A histidine on a strand of the target, an N-acetyltransferase from Microbacteriaceae, marks a site where leucine, valine and proline lie among arginines and glutamates. The binder is a helical minibinder of 70 residues. All structures and all effects of the swaps are computed, and none is measured by experiment.

Target sequence: MNDITHEPDAHRYVLRRGGELVSALEYRDQGAGTVMHHTVTVPKFRGHGFAGELVEFAVNDVEARGAGPIIPSCWYVADWFARHPERRALLSRG

Starting binder: GPERARQLRALKGSARFLLQYLRELIERGKSREALEEIAREFIEFFKREFPLVDPKHIERVKEEAEKIIQ

Predicted starting complex, target first:
Amino acid sequence: MNDITHEPDAHRYVLRRGGELVSALEYRDQGAGTVMHHTVTVPKFRGHGFAGELVEFAVNDVEARGAGPIIPSCWYVADWFARHPERRALLSRG
Amino acid sequence: GPERARQLRALKGSARFLLQYLRELIERGKSREALEEIAREFIEFFKREFPLVDPKHIERVKEEAEKIIQ
């Protein structure tokens, strides 16, 4: 079972699987918005969709907290939004 | 330039993640050989992903990982 946690003091979301660290998404606050600027996944867990699960959770959490818009300043998050056009309203326009 | 600075920040974030991962694996009793293999894999990944970063930064991460494994 995957467990995703928001660590607000560390400005990141972390995915663990069976307690093992799998992936992290780092962000920073910028005005009212959230800049998602880095994702990293343990090599053996790459290609299994875990980073995508993590981005989805983080996007949903930012929306629920009213911490939008989301500014995807790393390739992985930008690509995730391209693949989920129904969520594009959450993006910064600029 | 701006892209090199972006890559350096990404490297630093990934390095923190690697070091955390190694510490947690040590707590789980992973062998030195397994830890060294994982660190090598991350280091090779960093070289491919961050070509604009001065190689000394990646070397420093490698040294930090080696200290944790020792």

The binder's first helix runs across the target's strands, from His38 past Leu21 and Val40 to Glu20. Its second helix meets target Val42, Pro43 and Arg46. Each round alters the current lead, meaning the best binder so far, which is initially the starting design.

## Round 1: positions 17 and 28

Phe17Val with Arg28Glu, both in the first helix, is predicted to be severely damaging. Binder Phe17 covers target Leu21 through Ala24, Val40 and Val42, while binder Arg28 hydrogen-bonds to the backbone of target Gly19 beside target Glu20. The variant cannot be placed reliably. Lost hydrophobic coverage and repulsion from target Glu20 are both plausible causes.

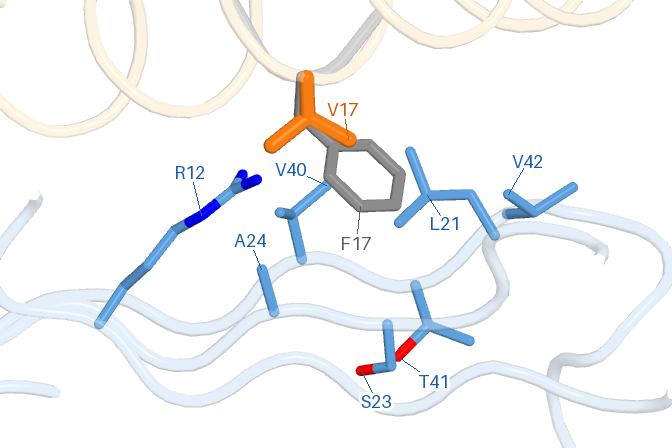
Phe17Val overlaid on the earlier pose, with the old side chain gray, the new one orange, and target residues including Leu21, Val40 and Val42 blue. Here and below, any dashes link polar atoms that lie close in one sampled model; some don't hold up in repeat predictions, and the text doesn't count them.

## Round 2: positions 6 and 20

With Arg6Ser and Gln20Trp in the first helix, the binder underperforms in silico. Position 6 loses a marginal contact with target Ser73. Binder Gln20 hydrogen-bonds to target Arg12, whereas tryptophan lies against target Arg12, Val14, Leu21 and Ala24 without that bond. Binder Ala10 also loses its backbone hydrogen bond to target His38. The wider coverage apparently fails to repay these losses.

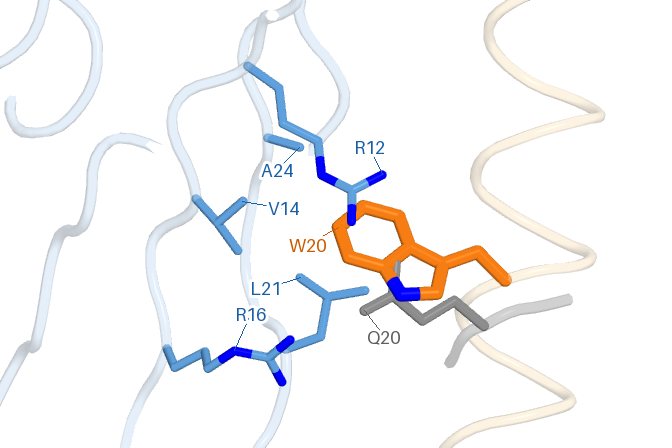
Gln20Trp with target Arg12, Val14, Arg16, Leu21 and Ala24.

## Round 3: positions 20 and 49

Gln20Glu and Glu49Asp make the design far more likely to bind, by the model. Binder Glu20 stays against target Leu21 and forms salt bridges with target Arg12 and Arg16. On the second helix, Asp49 pairs with target Arg46, where Glu49 had no stable partner, and binder Phe45 gains contact with target Pro43. Both swaps bring a carboxylate to arginine, so neither can take sole credit. This variant becomes the current lead.

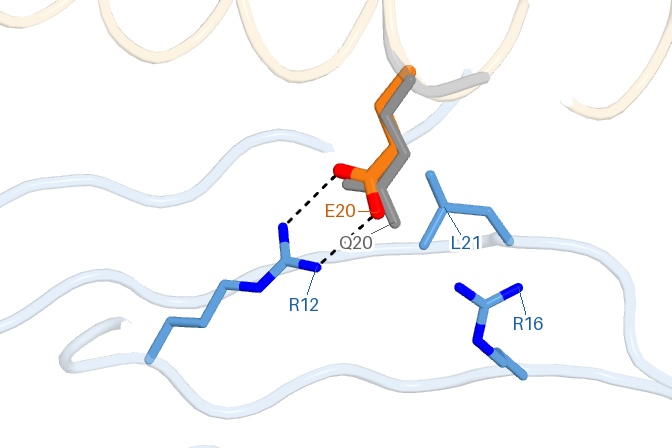
Gln20Glu with target Arg12, Arg16 and Leu21.

## Round 4: positions 21 and 28

The first-helix pair Tyr21Asp and Arg28Leu underperforms by a wide margin in silico. Binder Tyr21 hydrogen-bonds to target Glu20 and rests on target Leu21 and Val42. The variant has no dependable arrangement, but aspartate would replace that ring with a negative charge near a glutamate. Leucine, for its part, cannot reproduce the arginine's hydrogen bond to target Gly19.

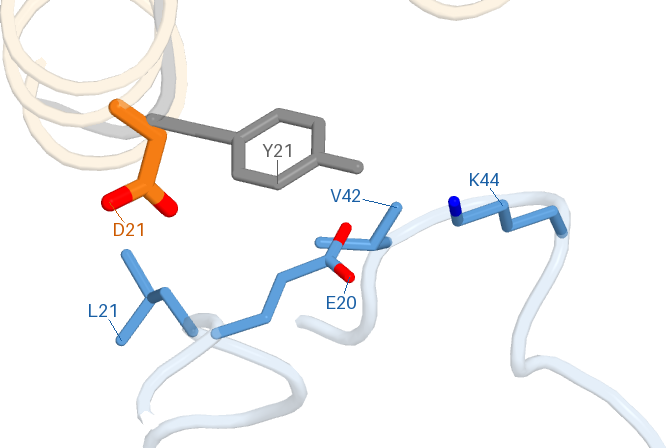
Tyr21Asp overlaid on the earlier pose, with target Glu20, Leu21, Val42 and Lys44.

## Round 5: positions 17 and 50

Combining Phe17Leu with Phe50Arg is predicted to be highly damaging, and the binder's placement becomes uncertain. Binder Phe50, in a loop, only grazes target His38, whereas Phe17 spans the hydrophobic patch on the strands. Leucine may be a poor substitute for a broad, flat ring, although the loop swap could also contribute.

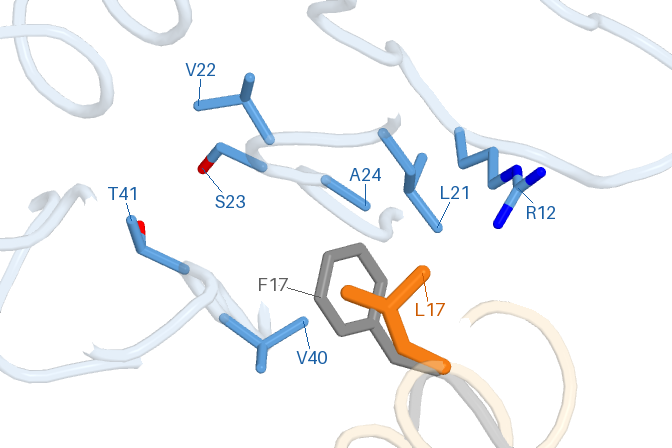
Phe17Leu overlaid on the earlier pose, with target Leu21, Ser23, Ala24 and Val40.

## Round 6: positions 13 and 20

Gly13Asn and Glu20Trp, in the first helix, leave the design less likely to bind, by the model. Binder Asn13 settles against target His38, which glycine scarcely reaches, while binder Ala10 loses its hold on that histidine. Tryptophan contacts target Arg12, Val14 and Leu21 but gives up the glutamate's salt bridges, a likely cost that this pairing does not isolate.

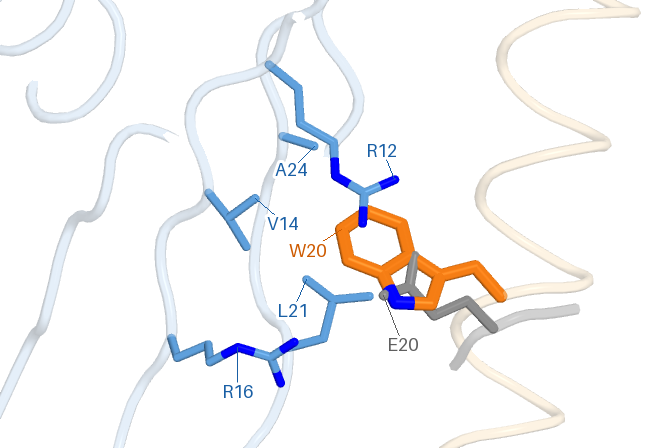
Glu20Trp with target Arg12, Val14, Arg16 and Leu21.

## Round 7: position 41

Glu41Ile, alone in the second helix, is predicted to be severely damaging. Binder Glu41 leans on target Pro43 and forms no salt bridge with the target. A hydrophobic residue might seem suited to a proline neighbour, yet the variant yields no reliable complex. The contacts do not explain so large an effect.

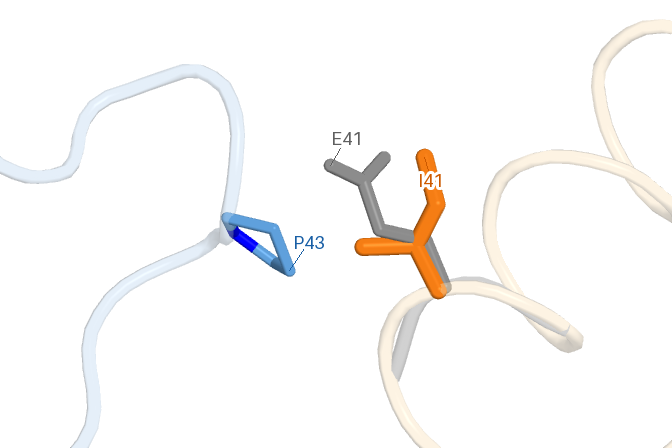
Glu41Ile overlaid on the earlier pose, with target Pro43.

## Round 8: position 17

On its own, Phe17Val greatly underperforms the current lead in silico. The ring touches target Leu21, Ser23, Ala24, Val40 and Val42, and with valine the binder has no well-defined position. This swap is therefore sufficient for a large loss without the Arg28Glu of round 1, probably because valine is too short to span the patch.

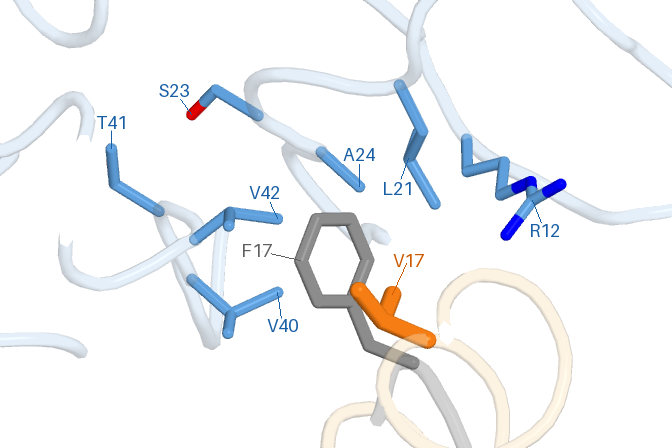
Phe17Val with target Leu21, Ser23, Ala24, Val40 and Val42.

## Round 9: positions 20 and 41

A design carrying Glu20Leu and Glu41Lys is much less likely to bind, by the model, and its contacts cannot be assigned with confidence. Leucine cannot form salt bridges with target Arg12 and Arg16, and lysine reverses the charge beside target Pro43. Both make the binder more positive, which may suit this arginine-rich site poorly.

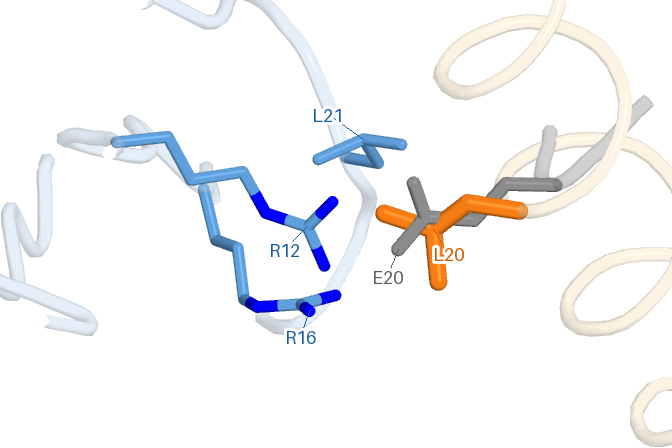
Glu20Leu with target Arg12, Arg16 and Leu21.

## Round 10: positions 10 and 14

Ala10Ser plus Ser14Asp, a turn apart on the first helix, is predicted to be strongly damaging. Binder Ala10 sits against target His38 and makes a backbone hydrogen bond to it, but serine keeps only a glancing contact. Binder Asp14 retains the hydrogen bond of Ser14 to that histidine and adds contact with target Val40. The looser fit at position 10 may account for part of the loss.

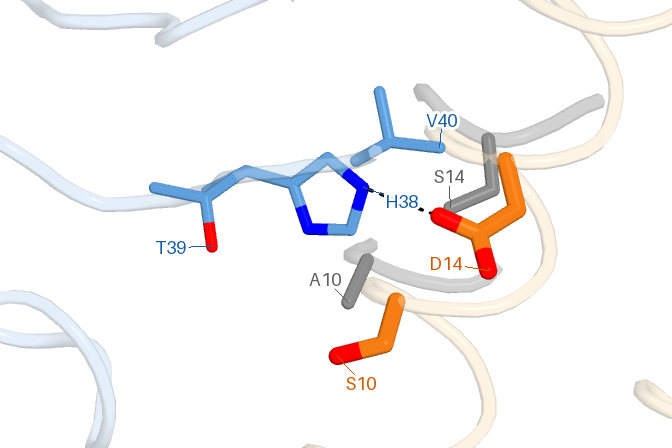
Ser14Asp and Ala10Ser with target His38, Thr39 and Val40.

## Round 11: positions 13 and 41

Gly13Val together with Glu41Leu underperforms heavily in silico. In the current lead, Gly13 just reaches target Glu26 and His38, and Glu41 meets target Pro43. No trustworthy pose emerges for the variant. The result resembles that of isoleucine at position 41, so it says little about valine at position 13.

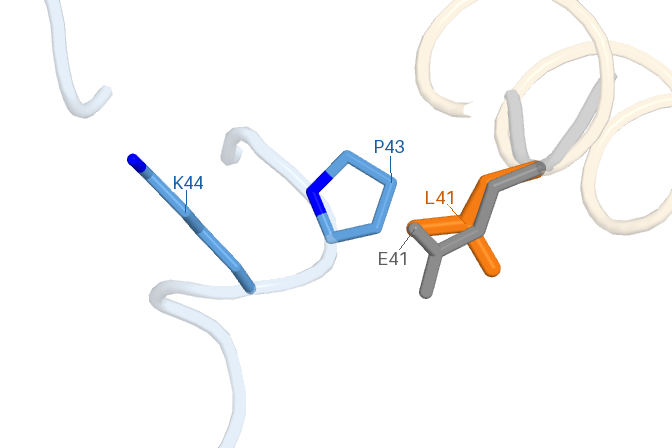
Glu41Leu overlaid on the earlier pose, with target Pro43 and Lys44.

## Round 12: positions 28 and 45

Arg28Lys and Phe45Arg, one on each helix, make the design far less likely to bind, by the model. Lysine keeps the charge but loses the hydrogen bond to target Gly19. Binder Phe45 lies across target Pro43 and Arg46, whereas arginine leaves the proline and puts like charges together. Binder Glu20 also loses target Arg16 and Leu21. New contacts from binder Arg6, Arg9 and Arg16 evidently do not compensate.

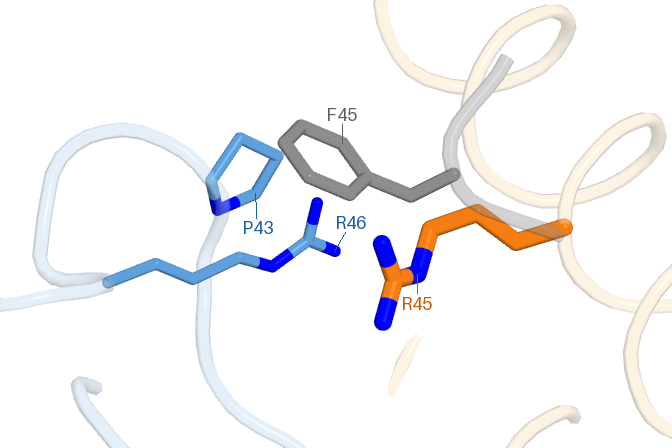
Phe45Arg with target Pro43 and Arg46.

## Round 13: position 41

Glu41Met is predicted to be very damaging, with no credible placement of the binder. Methionine is flexible and unbranched, so branching alone cannot explain the losses beside target Pro43. Glutamate may matter through overall charge or the stability of the binder's helix, but the contacts leave this unresolved.

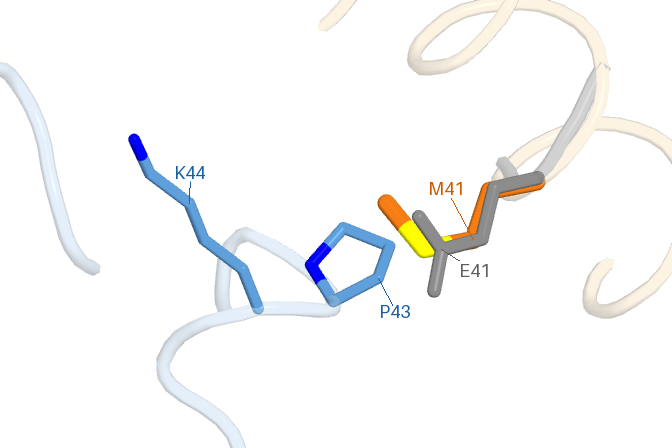
Glu41Met overlaid on the earlier pose, with target Pro43 and Lys44.

## Round 14: position 17

The Phe17Gln variant underperforms drastically in silico and has no settled position on the target. Glutamine would put a polar amide where the ring covers target Leu21, Ala24, Val40 and Val42. Taken with the valine and leucine variants, this suggests that the patch favors a side chain both large and hydrophobic.

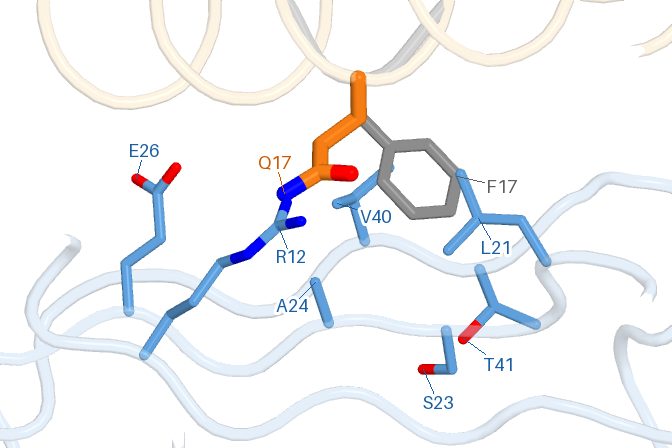
Phe17Gln overlaid on the earlier pose, with target Leu21, Ser23, Ala24 and Val40.

## Round 15: position 13

Gly13Arg is predicted to be advantageous. Where glycine hardly meets the target, arginine extends along target His37 and His38 and forms a salt bridge with target Glu26. It offers a reach and charge that asparagine and valine lack. These gains appear to outweigh the lost contacts of binder Ala10 with target His38 and the lost salt bridge from binder Glu20 to target Arg16. Arg13 joins Glu20 and Asp49 in the current lead.

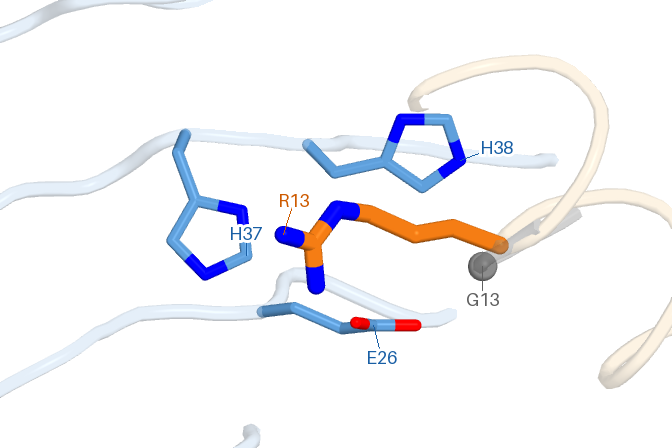
Gly13Arg with target Glu26, His37 and His38.

## Round 16: position 49

With Asp49Phe, the design is much less likely to bind, by the model. The swap removes the second helix's salt bridge to target Arg46, and the complex is no longer predicted with confidence. An aromatic ring can stack on arginine, but this position seems to need the charge pair.

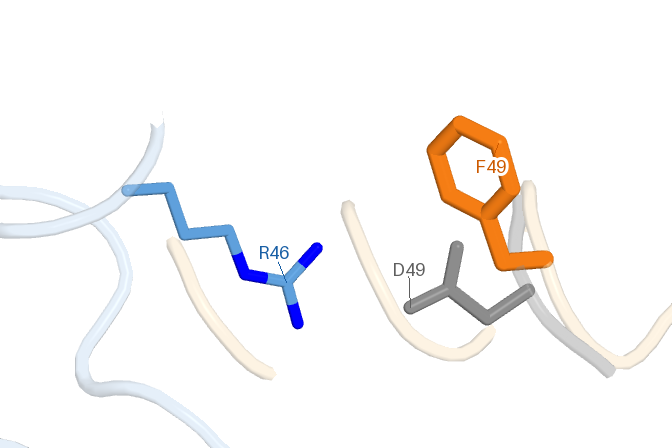
Asp49Phe overlaid on the earlier pose, with target Arg46.

## Round 17: position 14

Ser14Asp by itself underperforms in silico. As in round 10, aspartate preserves the hydrogen bond to target His38 and gains contact with target Val40, so no missing contact explains the decline. Partly burying a charge beside valine may be costly. The loss is milder than with Ala10Ser present, though the current lead has since changed.

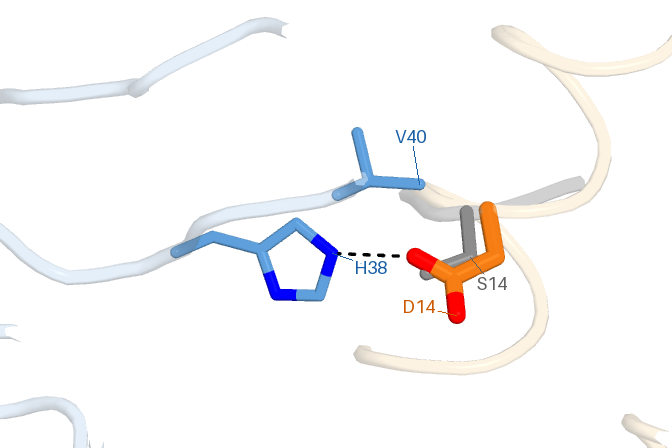
Ser14Asp with target His38 and Val40.

## Round 18: positions 25 and 39

Leu25Asn in the first helix and Ala39Ile in the second together outperform the current lead in silico, and both are kept. Binder Leu25 only brushes target Glu20, and Asn25 has no persistent target contact, nor does either residue at position 39. The contacts do not account for the gain, which might arise from altered packing within the binder.

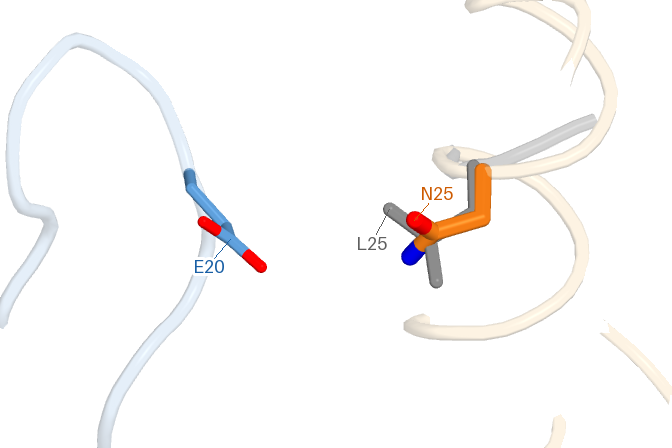
Leu25Asn with target Glu20.

## The resulting design and the target's preferences

The best design comes from round 18 and carries Gly13Arg, Gln20Glu, Leu25Asn, Ala39Ile and Glu49Asp. It far outperforms the starting binder in silico, and its interface is predicted with confidence.

Final binder: GPERARQLRALKRSARFLLEYLRENIERGKSREALEEIIREFIEFFKRDFPLVDPKHIERVKEEAEKIIQ

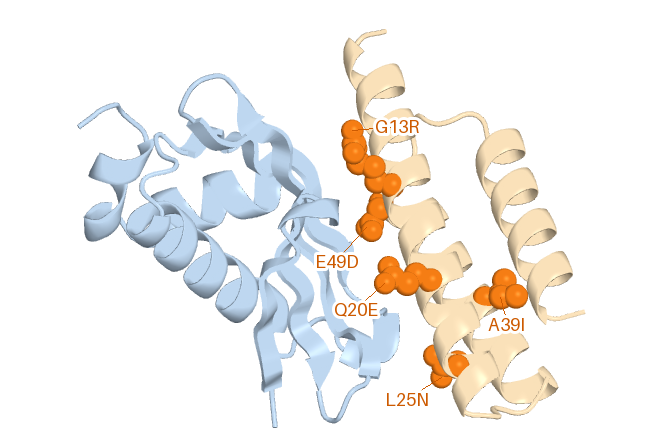
The whole final complex, with the target pale blue, the binder pale orange, and side chains that differ from the start as orange spheres.

The predictions favor an aromatic centre bordered by matched charges. Binder Phe17 covers target Leu21, Ala24, Val40 and Val42, while binder Tyr21 extends that coverage and hydrogen-bonds to target Glu20. Binder Phe42 and Phe45 lie around target Pro43. At the border, binder Arg13 pairs with target Glu26, and binder Glu20, Glu24 and Asp49 pair with target Arg12, Arg16 and Arg46, respectively. The favored binder also keeps a small, neutral Ser14 for target His38, Arg28 for the backbone of target Gly19, and Glu41 beside target Pro43, although this last preference is unexplained.

Single swaps argue against a small or polar residue at binder position 17, hydrophobic replacements for the acids at 41 and 49, and aspartate at 14. Paired swaps, with less certain attribution, argue against hydrophobic residues at 20, an acid at 21, a positive charge at 45 and replacement of Arg28. In these predictions, added contact alone is a poor guide, and the favored side chains are those whose shape and charge complement the target residues they face.